The target is a DUF2288 domain-containing protein from Pseudomonadota.

Target sequence: MTDQQKVPLAQKLNLETAQISWKELEPYFAGGKLICVSSDLDMLIVAEQIVADNAPVMKGWMAEEKVGQVSDEQAMRWSADNTLLWAVVIKPWILVQERSTY

Starting nanobody sequence: DVQLQESGGGSVQAGGSLTLSCTASGLTFRNYFMGWYRQAPGKERELIATIFKTFFAKYKDSVQGRFIITRDNTGDNTKSTVTLQMNRLKPEDTAVYYCNTENVDTGAETWGQGTRVTVSS

Backbone model:
Amino acid sequence: MTDQQKVPLAQKLNLETAQISWKELEPYFAGGKLICVSSDLDMLIVAEQIVADNAPVMKGWMAEEKVGQVSDEQAMRWSADNTLLWAVVIKPWILVQERSTY
Amino acid sequence: DVQLQESGGGSVQAGGSLTLSCTASGLTFRNYFMGWYRQAPGKERELIATIFKTFFAKYKDSVQGRFIITRDNTGDNTKSTVTLQMNRLKPEDTAVYYCNTENVDTGAETWGQGTRVTVSS
Repeated sequence: MTDQQKVPLAQKLNLETAQISWKELEPYFAGGKLICVSSDLDMLIVAEQIVADNAPVMKGWMAEEKVGQVSDEQAMRWSADNTLLWAVVIKPWILVQERSTY
Repeated sequence: DVQLQESGGGSVQAGGSLTLSCTASGLTFRNYFMGWYRQAPGKERELIATIFKTFFAKYKDSVQGRFIITRDNTGDNTKSTVTLQMNRLKPEDTAVYYCNTENVDTGAETWGQGTRVTVSS
């Protein structure tokens, strides 16, 4: 039994980060729960701004299309390859980000 | 307890615009969805727009691009106002519109009394 309520928020978010296949994420996409984060951004920093309700920063990222809902086009691409994505849970959302390929 | 006050309904010609407003009062609105549902005569109530925090908005496909939901939290987040800007209205948008809040953690909901919108062809 793990008591995550006593760890700092940043550490809790790191502990909840996972690599998850699109197949496993697809039901949450259908439910509208997925937020795509551009590879330009640190997903945990984005998560912190969501928790803080930092609207100016979040609206800026959304206007630049660096943070937003997963599009149907994006979902189709990920579905074709069953892409493995980084994910972190920020209730009620799951943030997802493409993994860097070298 | 969450209390909701709605305003802004009325009649408009097709192609026109209306703005609905809903103010929620009570404590701790940090983890609440706020949104708008509508119910046309003889149909089930349907979700048309929702917003989480002051920036994550989602829309039903039939209103995407025409309706804009915004939310403003004031003070220590004990009062929150959600606004639905409805543009390019169509007769099929005629319905009673309901403001709704949902607690993210518990799922508990509070509903407004409803605001009638009539769009004439």

Every structure and every change in binding described here is computed, not measured.

## Variant 1: F52Y

Q: The binder's F52 (numbering each chain sequentially) sits in CDR2 against target P92 and W93. Does F52Y improve predicted binding?

A: Yes, greatly, and this variant becomes the working design. Y52 keeps both contacts. Elsewhere, binder N31 and K53 gain hydrogen bonds to the target backbone at K91 and I50, respectively, while binder F56 loses touch with I50. Tyrosine preserves the aromatic ring, and its added hydroxyl may help indirectly by settling the surrounding loops.

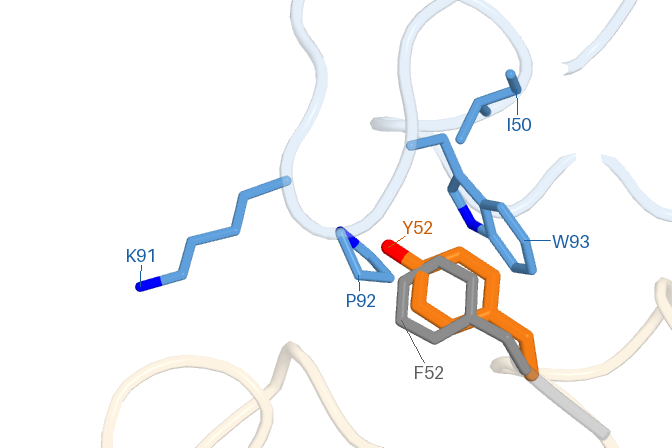
F52Y is shown with the old side chain in gray, the new one in orange, and target I50, K91, P92 and W93 in blue. Each close-up shows one of several predicted models, with close polar atoms joined by dashes; the discussion ignores those that don't recur across predictions.

## Variant 2: F55L

Q: Binder F55, in CDR2, rests against target I50, D53, A55, M58 and K59. How does F55L affect the modelled bound state?

A: It is strongly destabilised, so F55 stays. Leucine reaches the same residues except K59. Binder F56 regains target I50, but binder N31 loses its hydrogen bond to target K91. Leucine probably fills this largely hydrophobic, helical patch less well than a broad ring does.

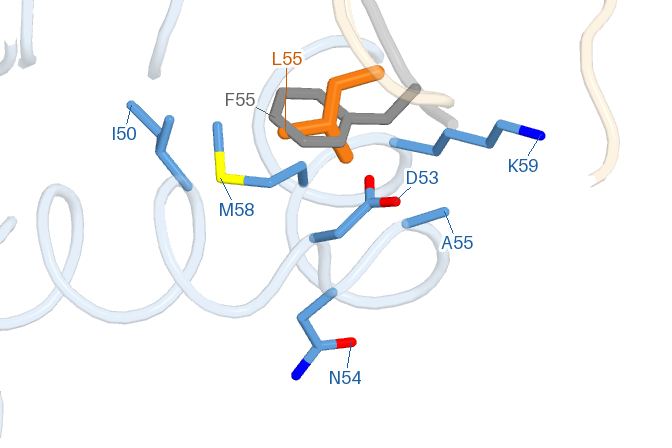
F55L is shown beside target I50, D53, A55, M58 and K59.

## Variant 3: Y52V

Q: Suppose Y52V replaces the CDR2 ring lying against target P92 and W93. What happens to predicted binding?

A: It falls sharply, and the working design keeps Y52. The variant cannot be placed reliably on the target, so its contacts are unknown. A short, branched valine plausibly lacks the flat surface that suits proline and tryptophan partners.

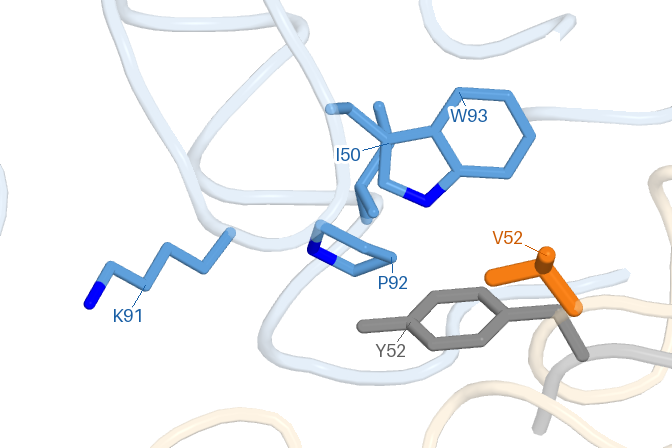
Y52V is shown with target I50, K91, P92 and W93.

## Variant 4: Y52I and F55V

Q: In CDR2, Y52 touches target P92 and W93, while F55 touches target I50, D53, A55, M58 and K59. Do Y52I and F55V together improve predicted binding?

A: No, this is a regression, and neither is kept. The binder shifts, with I52 meeting target I35, Q69 and W93, and V55 meeting target A55, M58, K59 and M62. Binder Y32, T50 and K53 pick up contacts, but binder F33 leaves target P92 and W93, and the hydrogen bond from binder N31 disappears. Losing both rings may force a poorer fit, though the two effects cannot be separated.

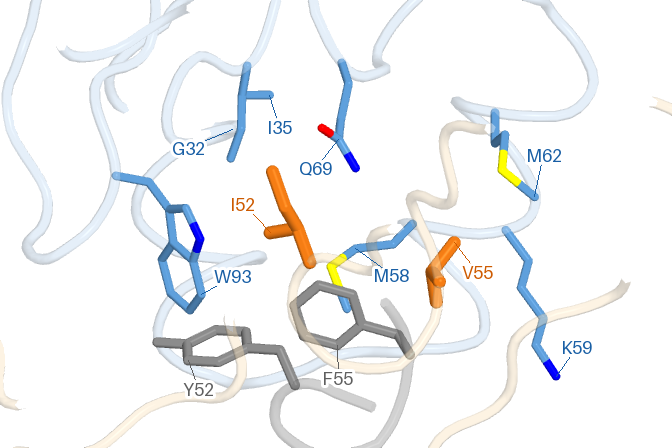
Y52I and F55V are shown among target I35, M58, K59, M62, Q69 and W93.

## Variant 5: F56V

Q: Binder F56, in CDR2, nestles against target I35, M62 and W93. What is the impact of F56V on the modelled complex?

A: The complex is much less stable, so F56 remains. No dependable binding arrangement emerges. Phenylalanine spans hydrophobic residues from the target's strands and a helix, and valine is probably too small to bridge them.

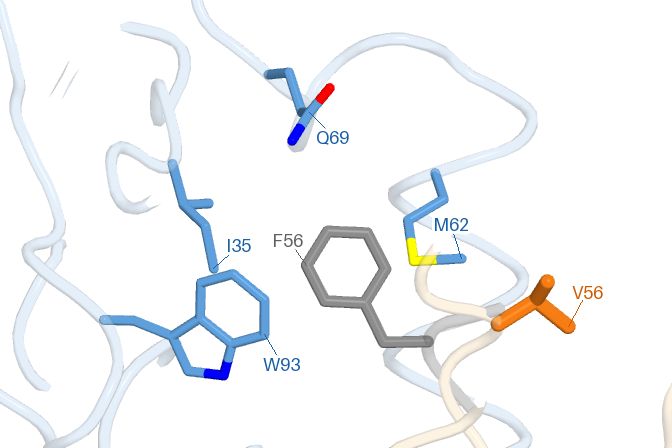
F56V is laid onto the earlier design's pose, near target I35, M62, Q69 and W93.

## Variant 6: K53G

Q: Binder K53, in CDR2, hydrogen-bonds to the backbone of target I50 and V51 and leans on target D53. If K53G is introduced, what happens to binding?

A: Binding is predicted to drop steeply, and K53 is retained. The variant's position on the target is uncertain. Glycine removes the amino group that donates to the backbone carbonyls and may also loosen the loop, either of which could account for the loss.

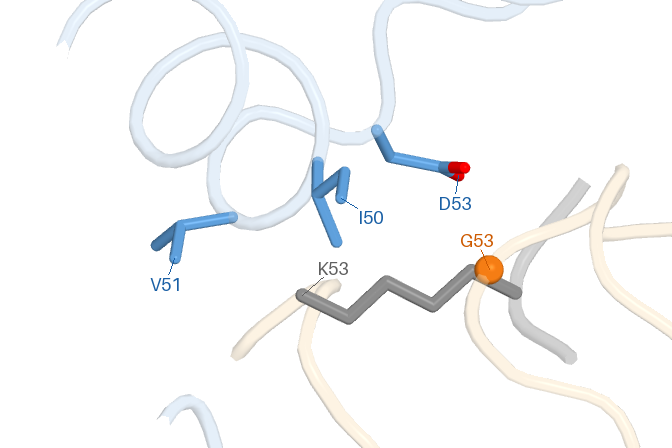
K53G is shown next to target I50, V51 and D53.

## Variant 7: F55D

Q: F55D puts an acid in place of the CDR2 ring that contacts target I50, D53, A55, M58 and K59. Is this an improvement in predicted binding?

A: No, it is a large regression, and the substitution is dropped. Modelling finds no convincing placement. The likely costs are burying a charge against hydrophobic side chains and bringing it close to the target's negatively charged D53.

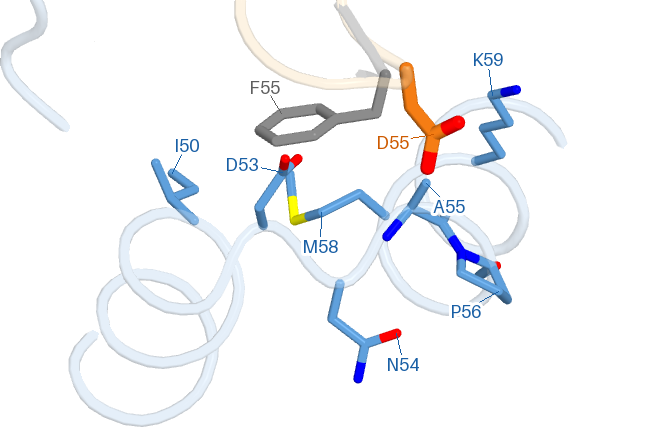
F55D is overlaid on the earlier design's pose, with target I50, D53, A55, M58 and K59.

## Variant 8: K58S

Q: Binder K58, in CDR2, only grazes target Q69. How would you characterise the effect of K58S on the bound state?

A: The bound state is predicted to be greatly destabilised, so K58 stays. There is no trustworthy structure to inspect, and so faint an original contact does not explain so large a loss. The lysine might matter through its charge or by supporting the loop.

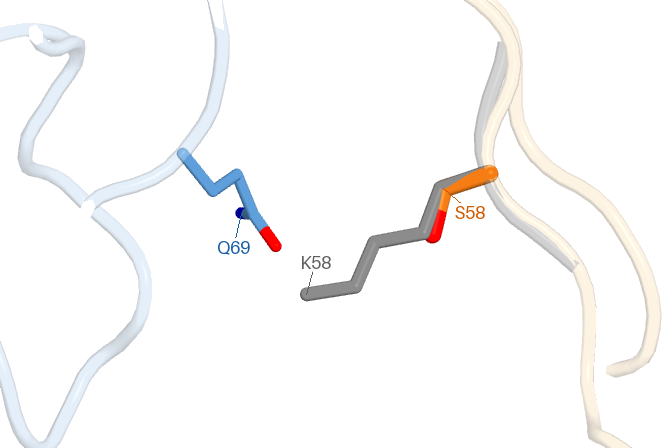
K58S is laid onto the earlier design's pose beside target Q69.

## Variant 9: Y52N

Q: Y52N places a small amide where the CDR2 tyrosine meets target P92 and W93. What happens to predicted binding?

A: It decreases greatly, and the working design is unchanged. The binder has no well-defined position on the target. Asparagine can form hydrogen bonds, as tyrosine can, so this result and Y52V together suggest that neither polarity nor hydrophobicity alone replaces the ring.

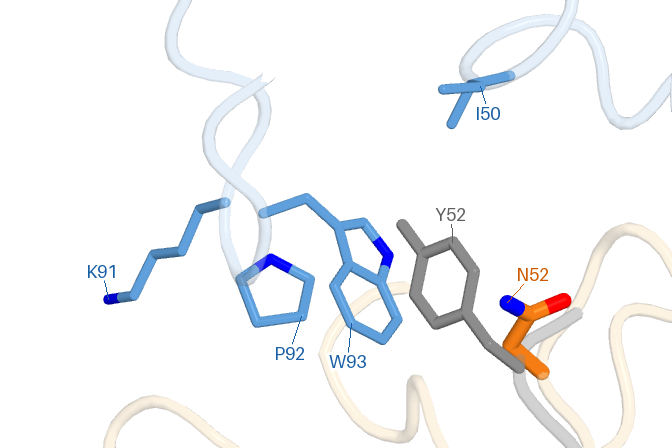
Y52N is overlaid on the earlier design's pose, with target I50, K91, P92 and W93.

## Variant 10: T54Y

Q: Binder T54, in CDR2, sits against target D53 and hydrogen-bonds to it through both backbone and side chain. Does T54Y improve predicted binding?

A: No, it is far worse and is not carried forward. Y54 touches target D53 and A55 but makes neither hydrogen bond, and binder F55 loses target K59. The rigid ring seems to disrupt the polar pairing with D53, for which extra packing is a poor exchange.

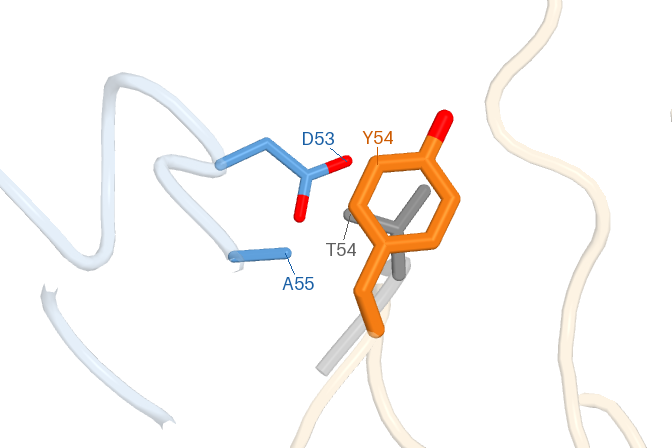
T54Y is shown with target D53 and A55.

## Variant 11: K53R

Q: K53R keeps the charge of the CDR2 lysine that bonds to the backbone of target I50 and V51 and touches target D53. How does the modelled bound state respond?

A: It is heavily destabilised, so lysine is kept. R53 contacts target V51 and D53 and retains the bond to V51, but not that to I50. Binder N31 also loses its bond to target K91, while binder F56 regains target I50. The site appears to need lysine's compact tip as well as its charge.

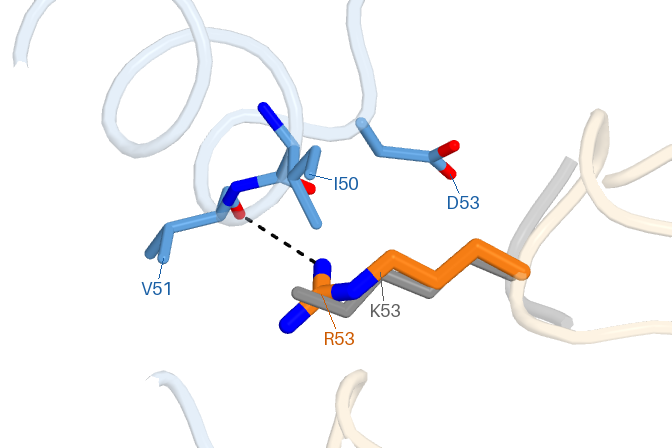
K53R is shown beside target I50, V51 and D53.

## Variant 12: F55L and V104F

Q: Binder F55 covers target I50, D53, A55, M58 and K59, and V104, in CDR3, touches target K91 and P92. What happens to binding when F55L is combined with V104F?

A: Predicted binding falls a long way, and both are discarded. F104 has the same partners as valine, while L55 loses target K59. Again binder N31 loses its hydrogen bond and binder F56 gains target I50. F55L is very damaging alone, so it may explain this result, and the larger CDR3 residue does not rescue it.

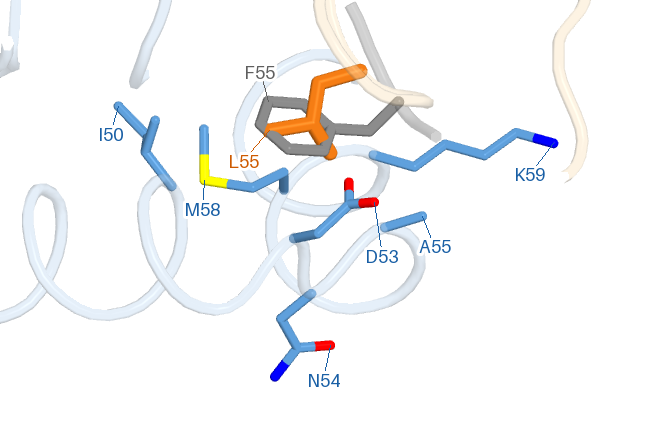
F55L is shown among target I50, D53, A55, M58 and K59.

## Variant 13: F56I

Q: F56I sets a branched hydrophobic side chain where the CDR2 ring meets target I35, M62 and W93. Does predicted binding improve?

A: No, it worsens greatly, and F56 stays. As with valine, the complex cannot be modelled with confidence. An extra carbon is apparently not enough, which suggests that this patch needs the reach or flatness of a ring.

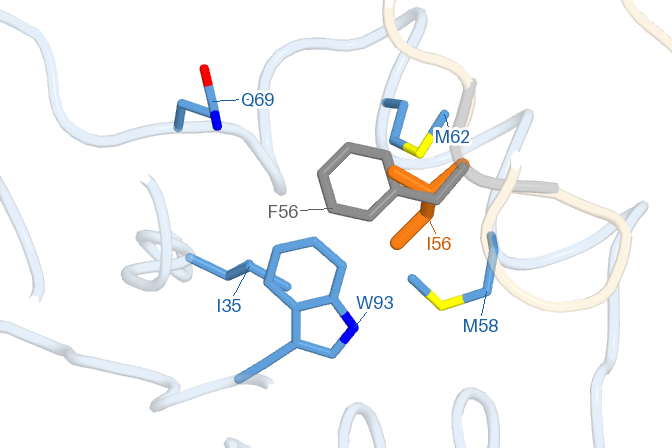
F56I is laid onto the earlier design's pose, near target I35, M58, M62, Q69 and W93.

## Variant 14: A57T and V104A

Q: Binder A57, in CDR2, has no lasting contact with the target, while V104, in CDR3, lies against target K91 and P92. What do A57T and V104A do to the modelled bound state?

A: They stabilise it, and both enter the working design. T57 likewise makes no consistent contact, and A104 touches only target P92. These contacts do not explain the gain. A subtle change in loop shape is possible, but neither substitution can be credited alone.

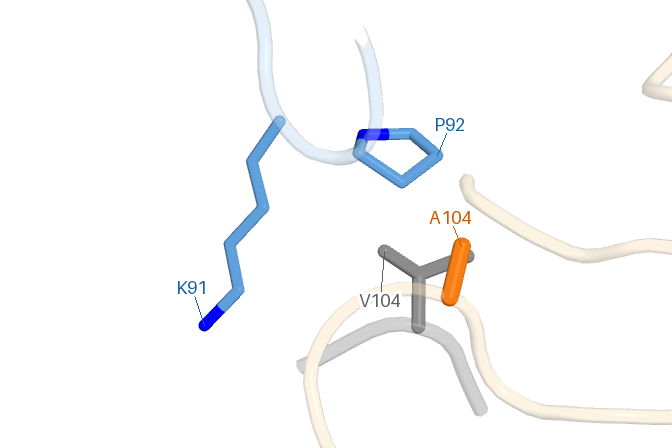
V104A is shown with target K91 and P92.

## Variant 15: T54R

Q: Suppose T54R replaces the CDR2 threonine that touches and hydrogen-bonds to target D53. What happens to predicted binding?

A: It increases, and R54 joins the working design. Its backbone still bonds to target D53, while its side chain forms a salt bridge with that residue and a hydrogen bond to its backbone. R54 also rests against target D53 and A55, although binder F55 loses target K59. Unlike tyrosine, the flexible, positive arginine complements the acid, which probably explains their different outcomes.

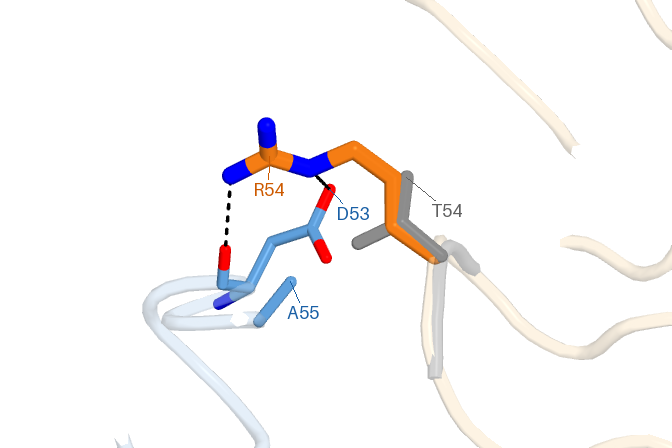
T54R is shown next to target D53 and A55.

## Variant 16: F33K and F55M

Q: Binder F33, in CDR1, lies against target P92 and W93, and F55 now contacts target I50, D53, A55 and M58. Are F33K and F55M together an improvement in predicted binding?

A: No, they are a large regression, and neither is adopted. K33 makes no sustained contact, and M55 keeps target I50, D53 and M58 but loses A55. Removing aromatic packing from two patches is the likely cause, with each substitution's share unknown.

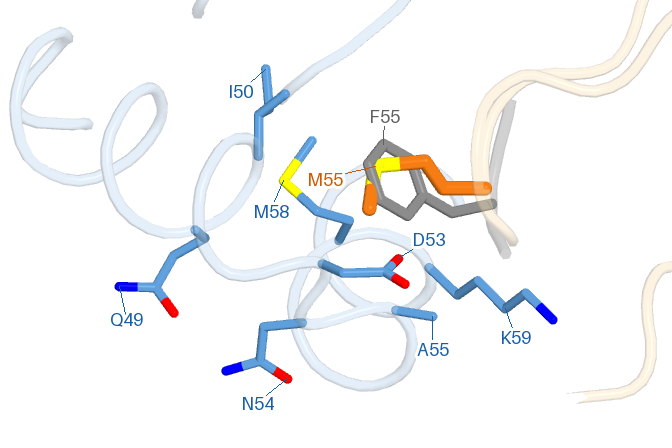
F55M is shown among target I50, D53, A55, M58 and K59.

## The resulting design

The best design overall is variant 15, which carries F52Y, T54R, A57T and V104A. It is predicted to bind far better than the starting nanobody, and its interface is modelled with confidence.

Final sequence: DVQLQESGGGSVQAGGSLTLSCTASGLTFRNYFMGWYRQAPGKERELIATIYKRFFTKYKDSVQGRFIITRDNTGDNTKSTVTLQMNRLKPEDTAVYYCNTENADTGAETWGQGTRVTVSS

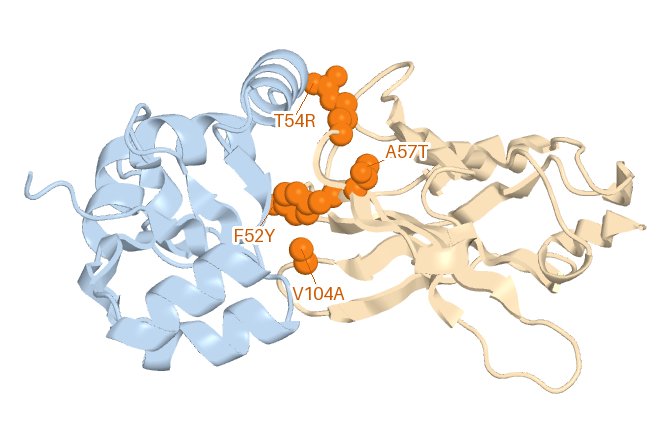
The whole final complex is shown with the target in pale blue, the binder in pale orange, and the side chains changed by F52Y, T54R, A57T and V104A as orange spheres.

## What this target wants from a binder

The predictions favor an interface carried by CDR2 and rich in aromatic rings. Tyrosine at binder position 52 joins F33 against target P92 and W93. Phenylalanines at binder positions 55 and 56 together cover the hydrophobic surface formed by target I35, I50, A55, M58, M62, V67 and W93.

They also favor precisely placed positive groups: lysine at binder position 53 to reach the backbone of target I50 and V51, and arginine at 54 to pair with target D53. In the final model, binder framework residue R71 also forms a salt bridge with that acid, and binder N31 and D105 hydrogen-bond to target K91. Binder T57 and A104 are supported only as a pair.

The predictions argue against trading the rings at binder positions 52, 55 and 56 for smaller aliphatic or polar side chains, and against giving up the hydrogen bonds at 53 and 54. Even a conservative exchange such as K53R, or the removal of a barely engaged side chain such as binder K58, can cost a great deal of predicted binding.